# Fitting a nanobody to a phage tail collar protein

The starting design is a 121-residue nanobody whose three binding loops, CDR1 to CDR3, sit against a helical stretch and the C-terminal loop of a phage tail collar domain-containing protein. All structures and binding outcomes here come from computation, not measurement.

Target sequence: MEDYIGVIEQWAGHRCPEYFMFCEGQTLSIKNHEALFSIIGTLYGGDGRENFKLPDLRPSNHDWGNGPRYMICINGLYPDFF

Starting nanobody: EVQLVESGGGLVQPGGSLRLSCAASGRTSGIISVGWFRQAPGKGRELVASIYTLSGNTYYPDSVEGRFTISRDNAKRMVYLQMNSLRAEDTAVYYCAAKPNNPDGSYYIYWGQGTQVTVSS

Predicted structure:
Amino acid sequence: MEDYIGVIEQWAGHRCPEYFMFCEGQTLSIKNHEALFSIIGTLYGGDGRENFKLPDLRPSNHDWGNGPRYMICINGLYPDFF
Amino acid sequence: EVQLVESGGGLVQPGGSLRLSCAASGRTSGIISVGWFRQAPGKGRELVASIYTLSGNTYYPDSVEGRFTISRDNAKRMVYLQMNSLRAEDTAVYYCAAKPNNPDGSYYIYWGQGTQVTVSS
Repeated sequence: MEDYIGVIEQWAGHRCPEYFMFCEGQTLSIKNHEALFSIIGTLYGGDGRENFKLPDLRPSNHDWGNGPRYMICINGLYPDFF
Repeated sequence: EVQLVESGGGLVQPGGSLRLSCAASGRTSGIISVGWFRQAPGKGRELVASIYTLSGNTYYPDSVEGRFTISRDNAKRMVYLQMNSLRAEDTAVYYCAAKPNNPDGSYYIYWGQGTQVTVSS
């Protein structure tokens, strides 16, 4: 099944799959991630002109241990609502 | 593949208002942003408003900030530009343009034919 840009899933492995990023509050440039920005905008922060942020879904202590991590699709199917 | 048709242009006095409409048709899947551009005689095209179709984030340059408002109705495939407090320098042909999701870069690829707005004192 193909994933929509912006979908959030849990991942059990160490390495984030291609076309995903772990949800760790990263700041991304709009220029390099325009499709994702067009979906989530500044919901999770950023200046909305040059950058925006991913959700931060890590535990408070940031020690992931053996638990799964949340990841967001940054490249995939574009949800077509226009 | 995507057709854009502007409407709502015309002649208006300074201080007046106009509302431009942009109807999108054809294969509109994957359009991430719609913008309004204007071009006065002897000048290049200038972006005056843009909107991201899903998030709703907007952009306006300083020259129109506070006077122009872009909005969309995704179900009707329409984008609007409300222009208030019009000035003579707003006189131009106004174009609706659409930017698809393109992994190689972000470009406004689809353009309407334009609608004339004339603000005369």

Residues are numbered sequentially along each chain, not by an antibody scheme.

On the helical side, the target's E34 forms hydrogen bonds with the binder's Y52 and S106 and a salt bridge with its K99. The binder's I32 and L54 span the helix and the terminal loop, while the target's last residue, F82, lies among CDR1, CDR2 and framework side chains. Each candidate modifies the working design, meaning the best one so far.

## The loops facing the helix and C-terminus

What does I32Y/L54M/N57F do to the starting design?

Result: It ranks worse and is dropped. The original side chains cover the target's E34, F37, I39, Y78, P79 and F81, but the candidate cannot be placed reliably. Two new aromatic rings may crowd the helix, though no single mutation can be blamed.

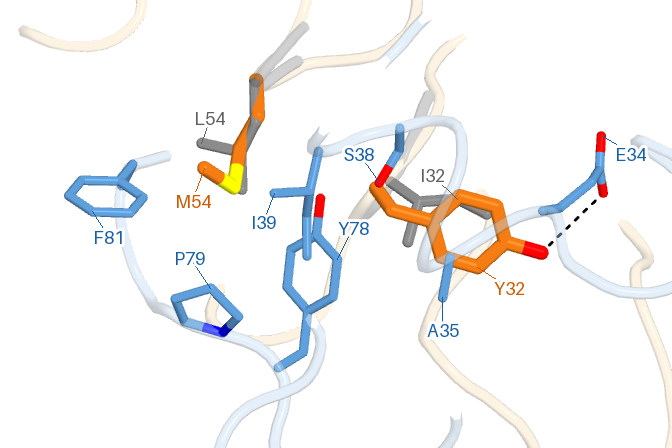
L54M and I32Y near the target's E34, I39 and Y78, with old side chains gray, new ones orange and target residues blue. The close-ups each come from a single predicted structure, whose polar contacts are dashed; the discussion ignores those that don't recur across predictions.

How does T28G/S55A/N101L fare?

Result: Predicted binding is improved, and this becomes the working design. L101 rests against the target's Y78, which asparagine only grazed, and A55 keeps the backbone hydrogen bond to the target's S38. The binder's N57 gains a hydrogen bond to the target's T42, while G28 gives one up at its F82. Leucine against an aromatic ring is a plausible gain, but the three mutations share the credit.

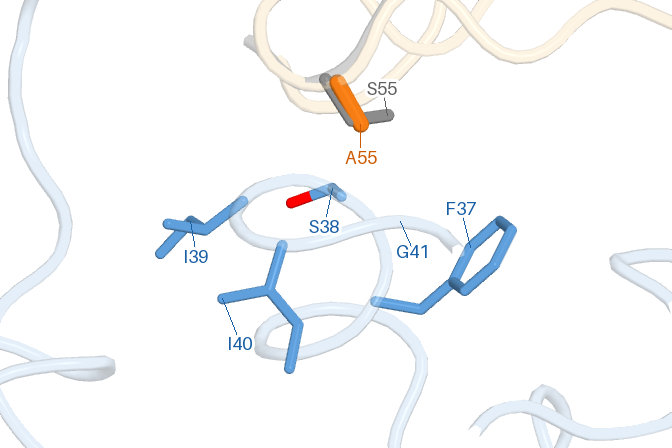
S55A beside the target's F37, S38 and I39.

What follows from I31A/I32F/N57S?

Result: The candidate ranks far worse, with no dependable binding position. Before, I31 met the target's F82, I32 its E34, S38 and Y78, and N57 its F37 and T42. Shrinking two side chains while enlarging the third probably spoils the fit.

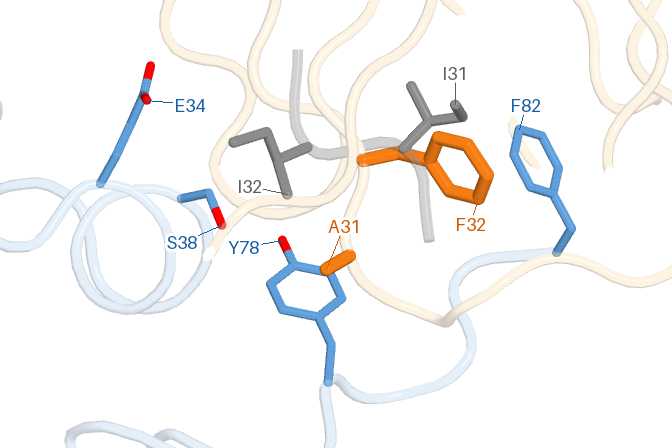
I32F and I31A with the target's E34, S38, Y78 and F82.

Does G28T/I31V/L101R change the prediction?

Result: Predicted binding is essentially unchanged, so the working design stays. T28 restores the hydrogen bond to the backbone of the target's F82, and V31 still touches that residue. R101 lies along the target's I5, A35 and Y78 and hydrogen-bonds to its N75 and G76. The added contacts bring no clear advantage.

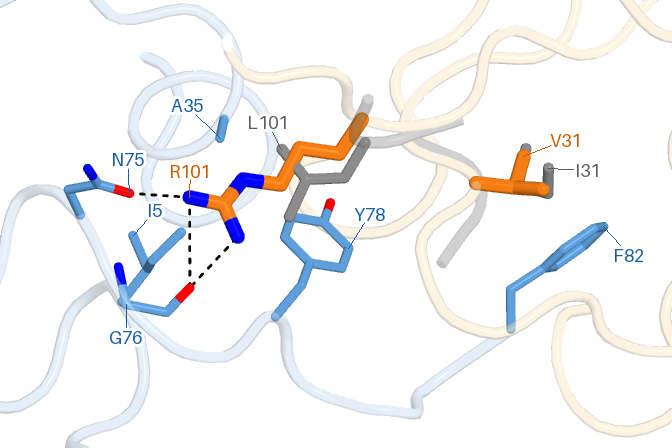
L101R and I31V among the target's N75, G76, Y78 and F82.

## Around the target's E34 and D80

Where does G30S/Y52M/S106T land?

Result: It is far less likely to bind, by the model. G30 was peripheral, but Y52 and S106 both donated hydrogen bonds to the target's E34. Disturbing that pair is a reasonable suspect, although the new complex is too uncertain to inspect.

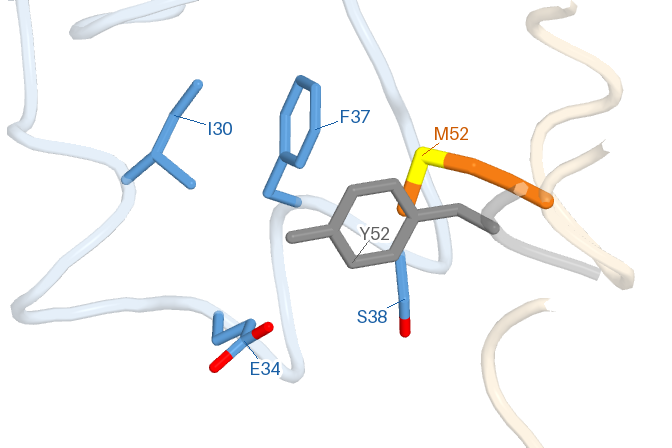
Y52M facing the target's I30, E34, F37 and S38.

What about S29D alone?

Result: It ranks about the same and is not kept. Either side chain only brushes the target's D80, perhaps too loosely for like charges to matter. Contacts from N57 to the target's T42 and from L101 to its Y78 lapse without evident cost.

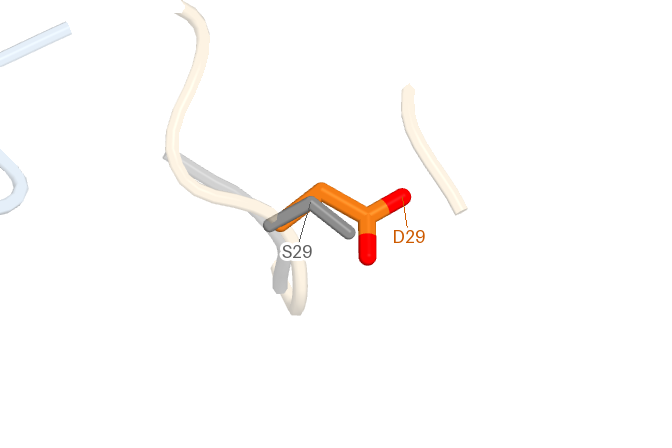
S29D, with no target residue near enough to draw.

And Y52M by itself?

Result: The predicted effect is strongly negative. Methionine still lies against the target's F37 and S38, but loses both the packing and the hydrogen bond at E34. New contacts from L54 and A55 to the target's P79 and I39 do not compensate. This isolates the tyrosine's value, which probably comes from pairing a broad ring with a hydroxyl that reaches the carboxylate.

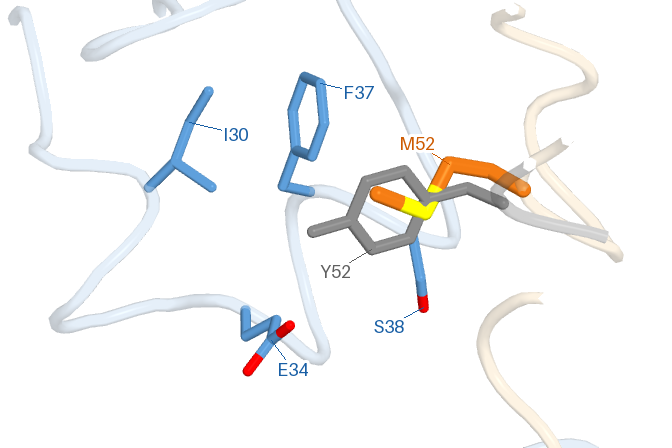
Y52M alongside the target's E34, F37 and S38.

How does S29I/I32L/Y52V compare?

Result: Predicted binding is reduced. Like methionine, V52 touches the target's F37 and S38 but misses E34, the likeliest cause. L32 keeps isoleucine's partners and adds the target's A35, I29 stays marginal, and the binder's A55 stops packing against the target's S38.

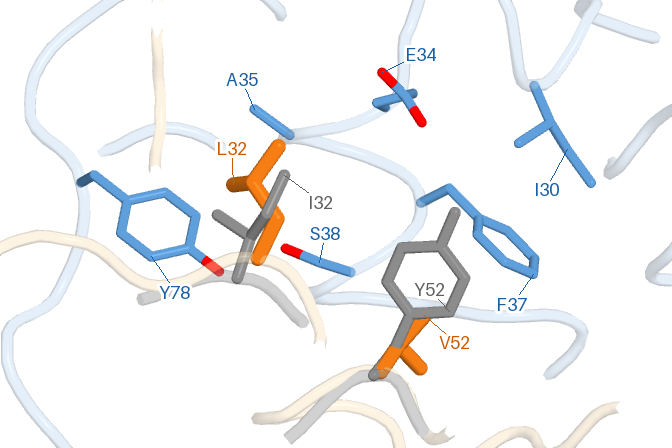
I32L and Y52V near the target's E34, A35, F37 and S38.

What comes of I32N/L101R/S106T?

Result: It ranks far worse, and no trustworthy arrangement emerges. R101 was tolerated earlier, so suspicion falls on the other two. Asparagine puts a polar group where I32 met the target's helix and Y78, and threonine may disturb the hydrogen bond from S106 to the target's E34.

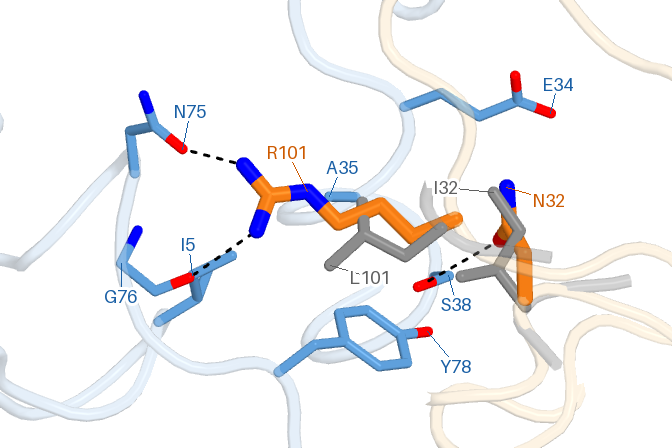
I32N and L101R with the target's E34, S38, N75 and Y78.

What is the effect of Y52K/L54E/L101D?

Result: Predicted binding is sharply reduced, leaving the new contacts unresolved. Three charges replace side chains that lay against a largely hydrophobic surface, including the target's F37, I39, Y78 and F81. Stripping water from charged groups is costly, which may explain the drop.

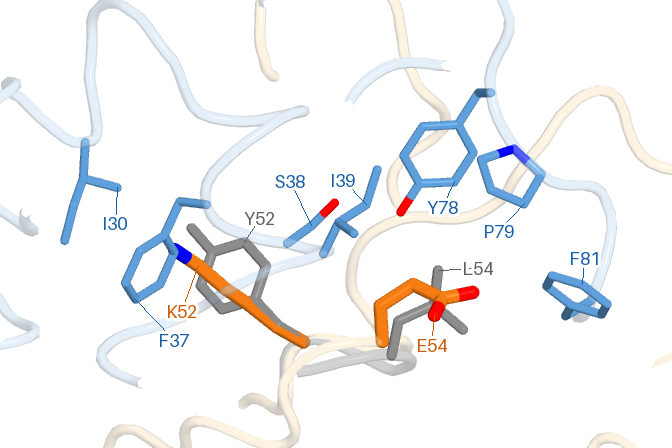
L54E and Y52K, laid onto the earlier design's pose, near the target's F37, I39, Y78 and F81.

How is Y52L/A55S/L101Y ranked?

Result: Far worse, without a credible placement on the target. Leucine cannot supply the hydrogen bond that Y52 made to the target's E34, which fits the other replacements there. Changing A55, beside the target's S38, and L101, beside its Y78, could also contribute.

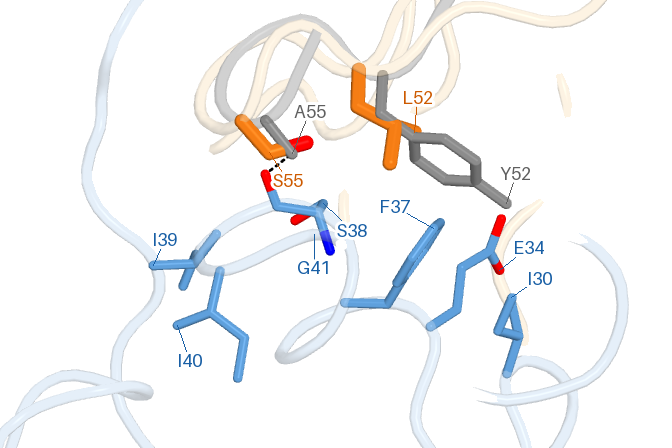
A55S and Y52L along the target's E34, F37, S38 and I39.

What does K99T do on its own?

Result: The model finds it much less likely to bind and gives no reliable complex. K99 formed a salt bridge with the target's E34, which a short, neutral threonine cannot reproduce. In this design, the charge pair appears to matter.

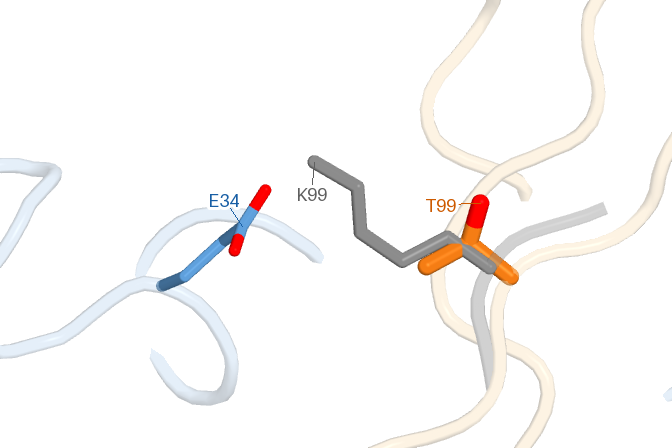
K99T and the target's E34.

## The aromatic C-terminus and the CDR2 edge

What happens with S29G/L54F/S106Y?

Result: The predicted effect is neutral, and the working design stands. F54 keeps leucine's partners, adding the target's P79 and a backbone hydrogen bond to its S38. Y106 trades the hydrogen bond to the target's E34 for packing against E34 and A35, while G29 remains peripheral. Contacts from T53 to the target's F82 and from N57 to its T42 disappear, so gains and losses may cancel.

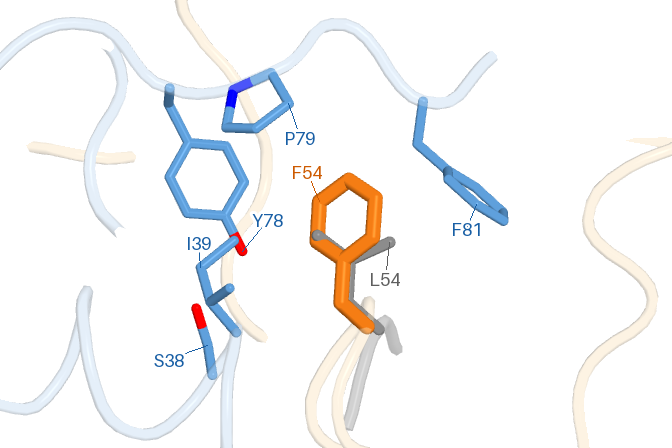
L54F amid the target's S38, I39, Y78, P79 and F81.

Where does G28S/T53V/Y107S rank?

Result: It ranks better and is carried forward as the working design. S28 touches the target's F82 and hydrogen-bonds to its backbone, contacts that glycine lacked. V53 meets the same residue with a fully nonpolar side chain, and A55 gains the target's I39. Position 107 has no lasting contact either way. A snugger site for F82 is plausible, though T28 made the same bond in a neutral candidate.

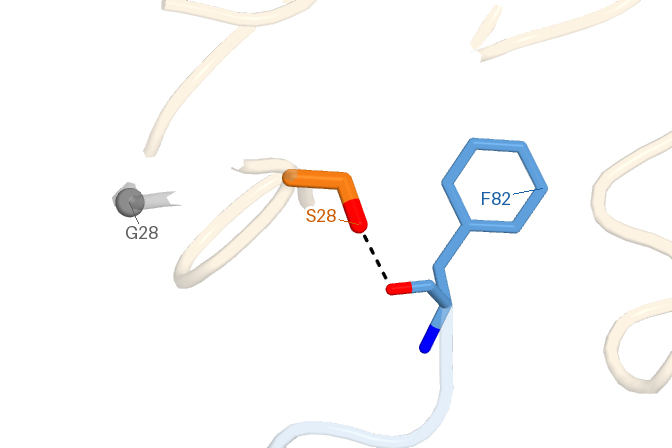
G28S by the target's F82, with the old binder laid onto the new pose.

How does S29N/V53S/S106L turn out?

Result: The predicted effect is negative. S53 shifts from the target's F82 to F81, and F82 also loses its hydrogen bond from the binder's S28 and its contact with I31. N29 stays at the fringe, and L106 leans on the target's E34. A loosened hold on F82 may outweigh the new contacts.

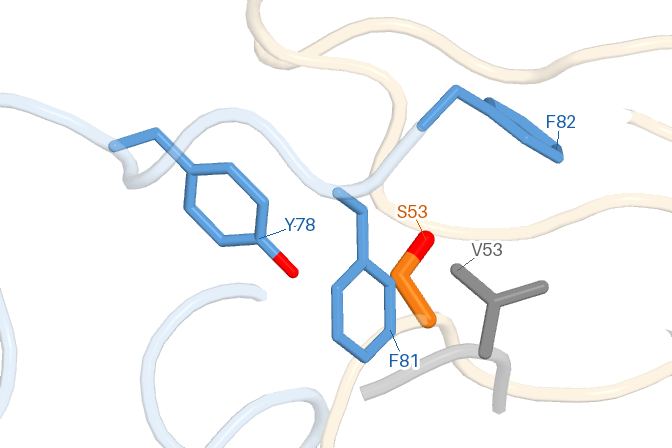
V53S near the target's Y78, F81 and F82.

What does S28T/A55S/L101N bring?

Result: This return to three starting residues ranks worse. T28 holds the target's F82 as serine did, but S55 loses the target's I39, and N101 only skims its A35 and Y78. The hydrogen bond from N57 to the target's T42 also goes. The pattern suggests that the nonpolar pair A55 and L101 is useful, without separating the two.

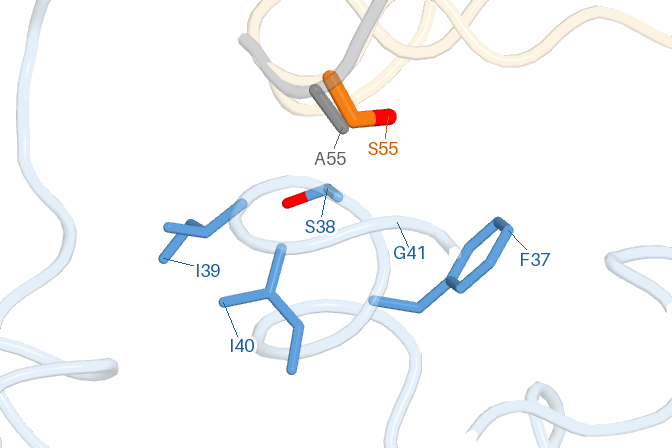
A55S next to the target's F37, S38 and I39.

How does the model treat V34I/N57D/Y59R?

Result: Predicted binding is reduced. D57 stays against the target's F37 but loses the hydrogen bond to T42, and binder positions 34 and 31 both lose contact with the target's F82. R59 gains a hydrogen bond to the backbone of the target's G48, yet puts a positive charge beside its R49. Any of these changes could be responsible.

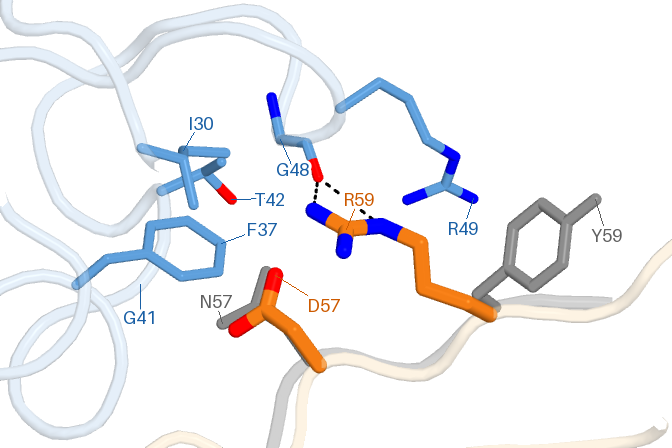
N57D and Y59R with the target's F37, T42, G48 and R49.

What about the single mutation L54I?

Result: The predicted effect is positive, making this the working design. Isoleucine retains the target's I39, Y78 and F81 and lets go of P79. The contacts alone do not explain the gain, though branching nearer the backbone may suit this hydrophobic patch.

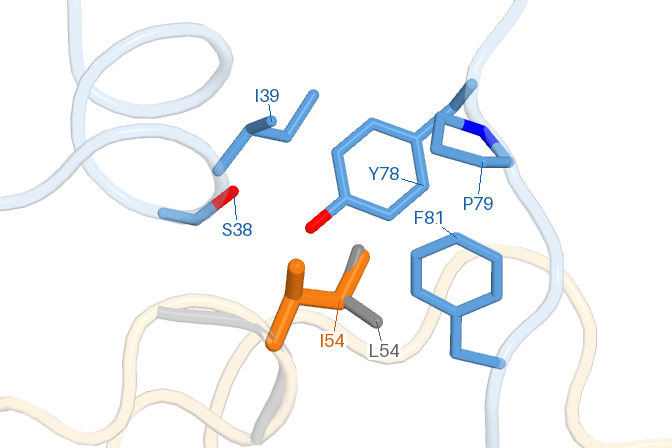
L54I among the target's I39, Y78, P79 and F81.

What is the outcome of S28W/V53L/K99N?

Result: It ranks about level and is not adopted. W28 touches the target's F82 without serine's hydrogen bond, and the binder's L53, A24 and I31 lose contact with that residue. N99 gives up the salt bridge to the target's E34, while S106 regains a hydrogen bond there. The contacts do not explain the contrast with K99T, but the salt bridge is evidently dispensable in some settings.

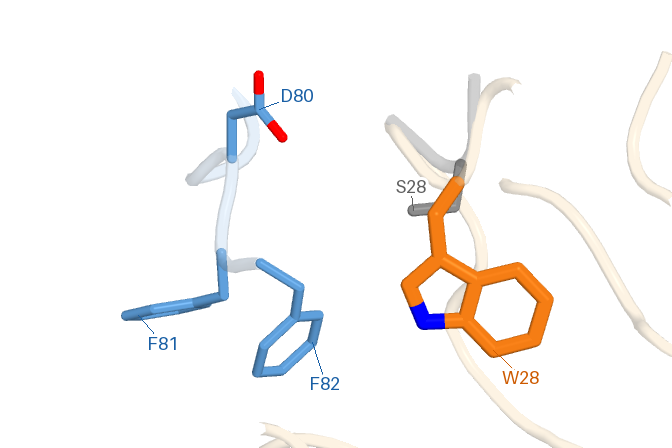
S28W beside the target's D80, F81 and F82.

## The whole interface

The best design overall carries T28S/T53V/L54I/S55A/N101L/Y107S. It ranks far better than the start, and its interface is predicted with confidence.

Final nanobody: EVQLVESGGGLVQPGGSLRLSCAASGRSSGIISVGWFRQAPGKGRELVASIYVIAGNTYYPDSVEGRFTISRDNAKRMVYLQMNSLRAEDTAVYYCAAKPLNPDGSSYIYWGQGTQVTVSS

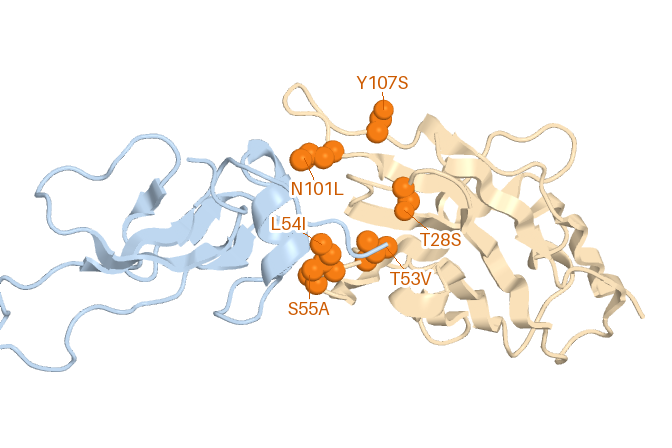
The final complex, with the target pale blue, the binder pale orange and side chains that differ from the start as orange spheres.

At the helix, the predictions favor tyrosine at binder position 52, covering the target's F37 and S38 while hydrogen-bonding to its E34. Lysine is the safer choice at 99, although asparagine is tolerated in one combination. A small alanine at 55 and a hydrogen-bonding asparagine at 57 line the same surface.

Around the target's Y78, they favor hydrophobic side chains at binder positions 32, 54 and 101, with isoleucine over leucine at 54 the only gain isolated by a single mutation. For the target's F82, they favor a nonpolar pocket that includes the binder's I31, V34 and V53, with a small hydroxyl side chain at 28 reaching the target backbone. Position 29 seems to contribute little.

The predictions argue most clearly against replacing Y52 or putting threonine at 99. On the weaker evidence of combined mutations, they also disfavor aromatic or polar residues at 32, acidic residues against the hydrophobic patch, and serine at 53.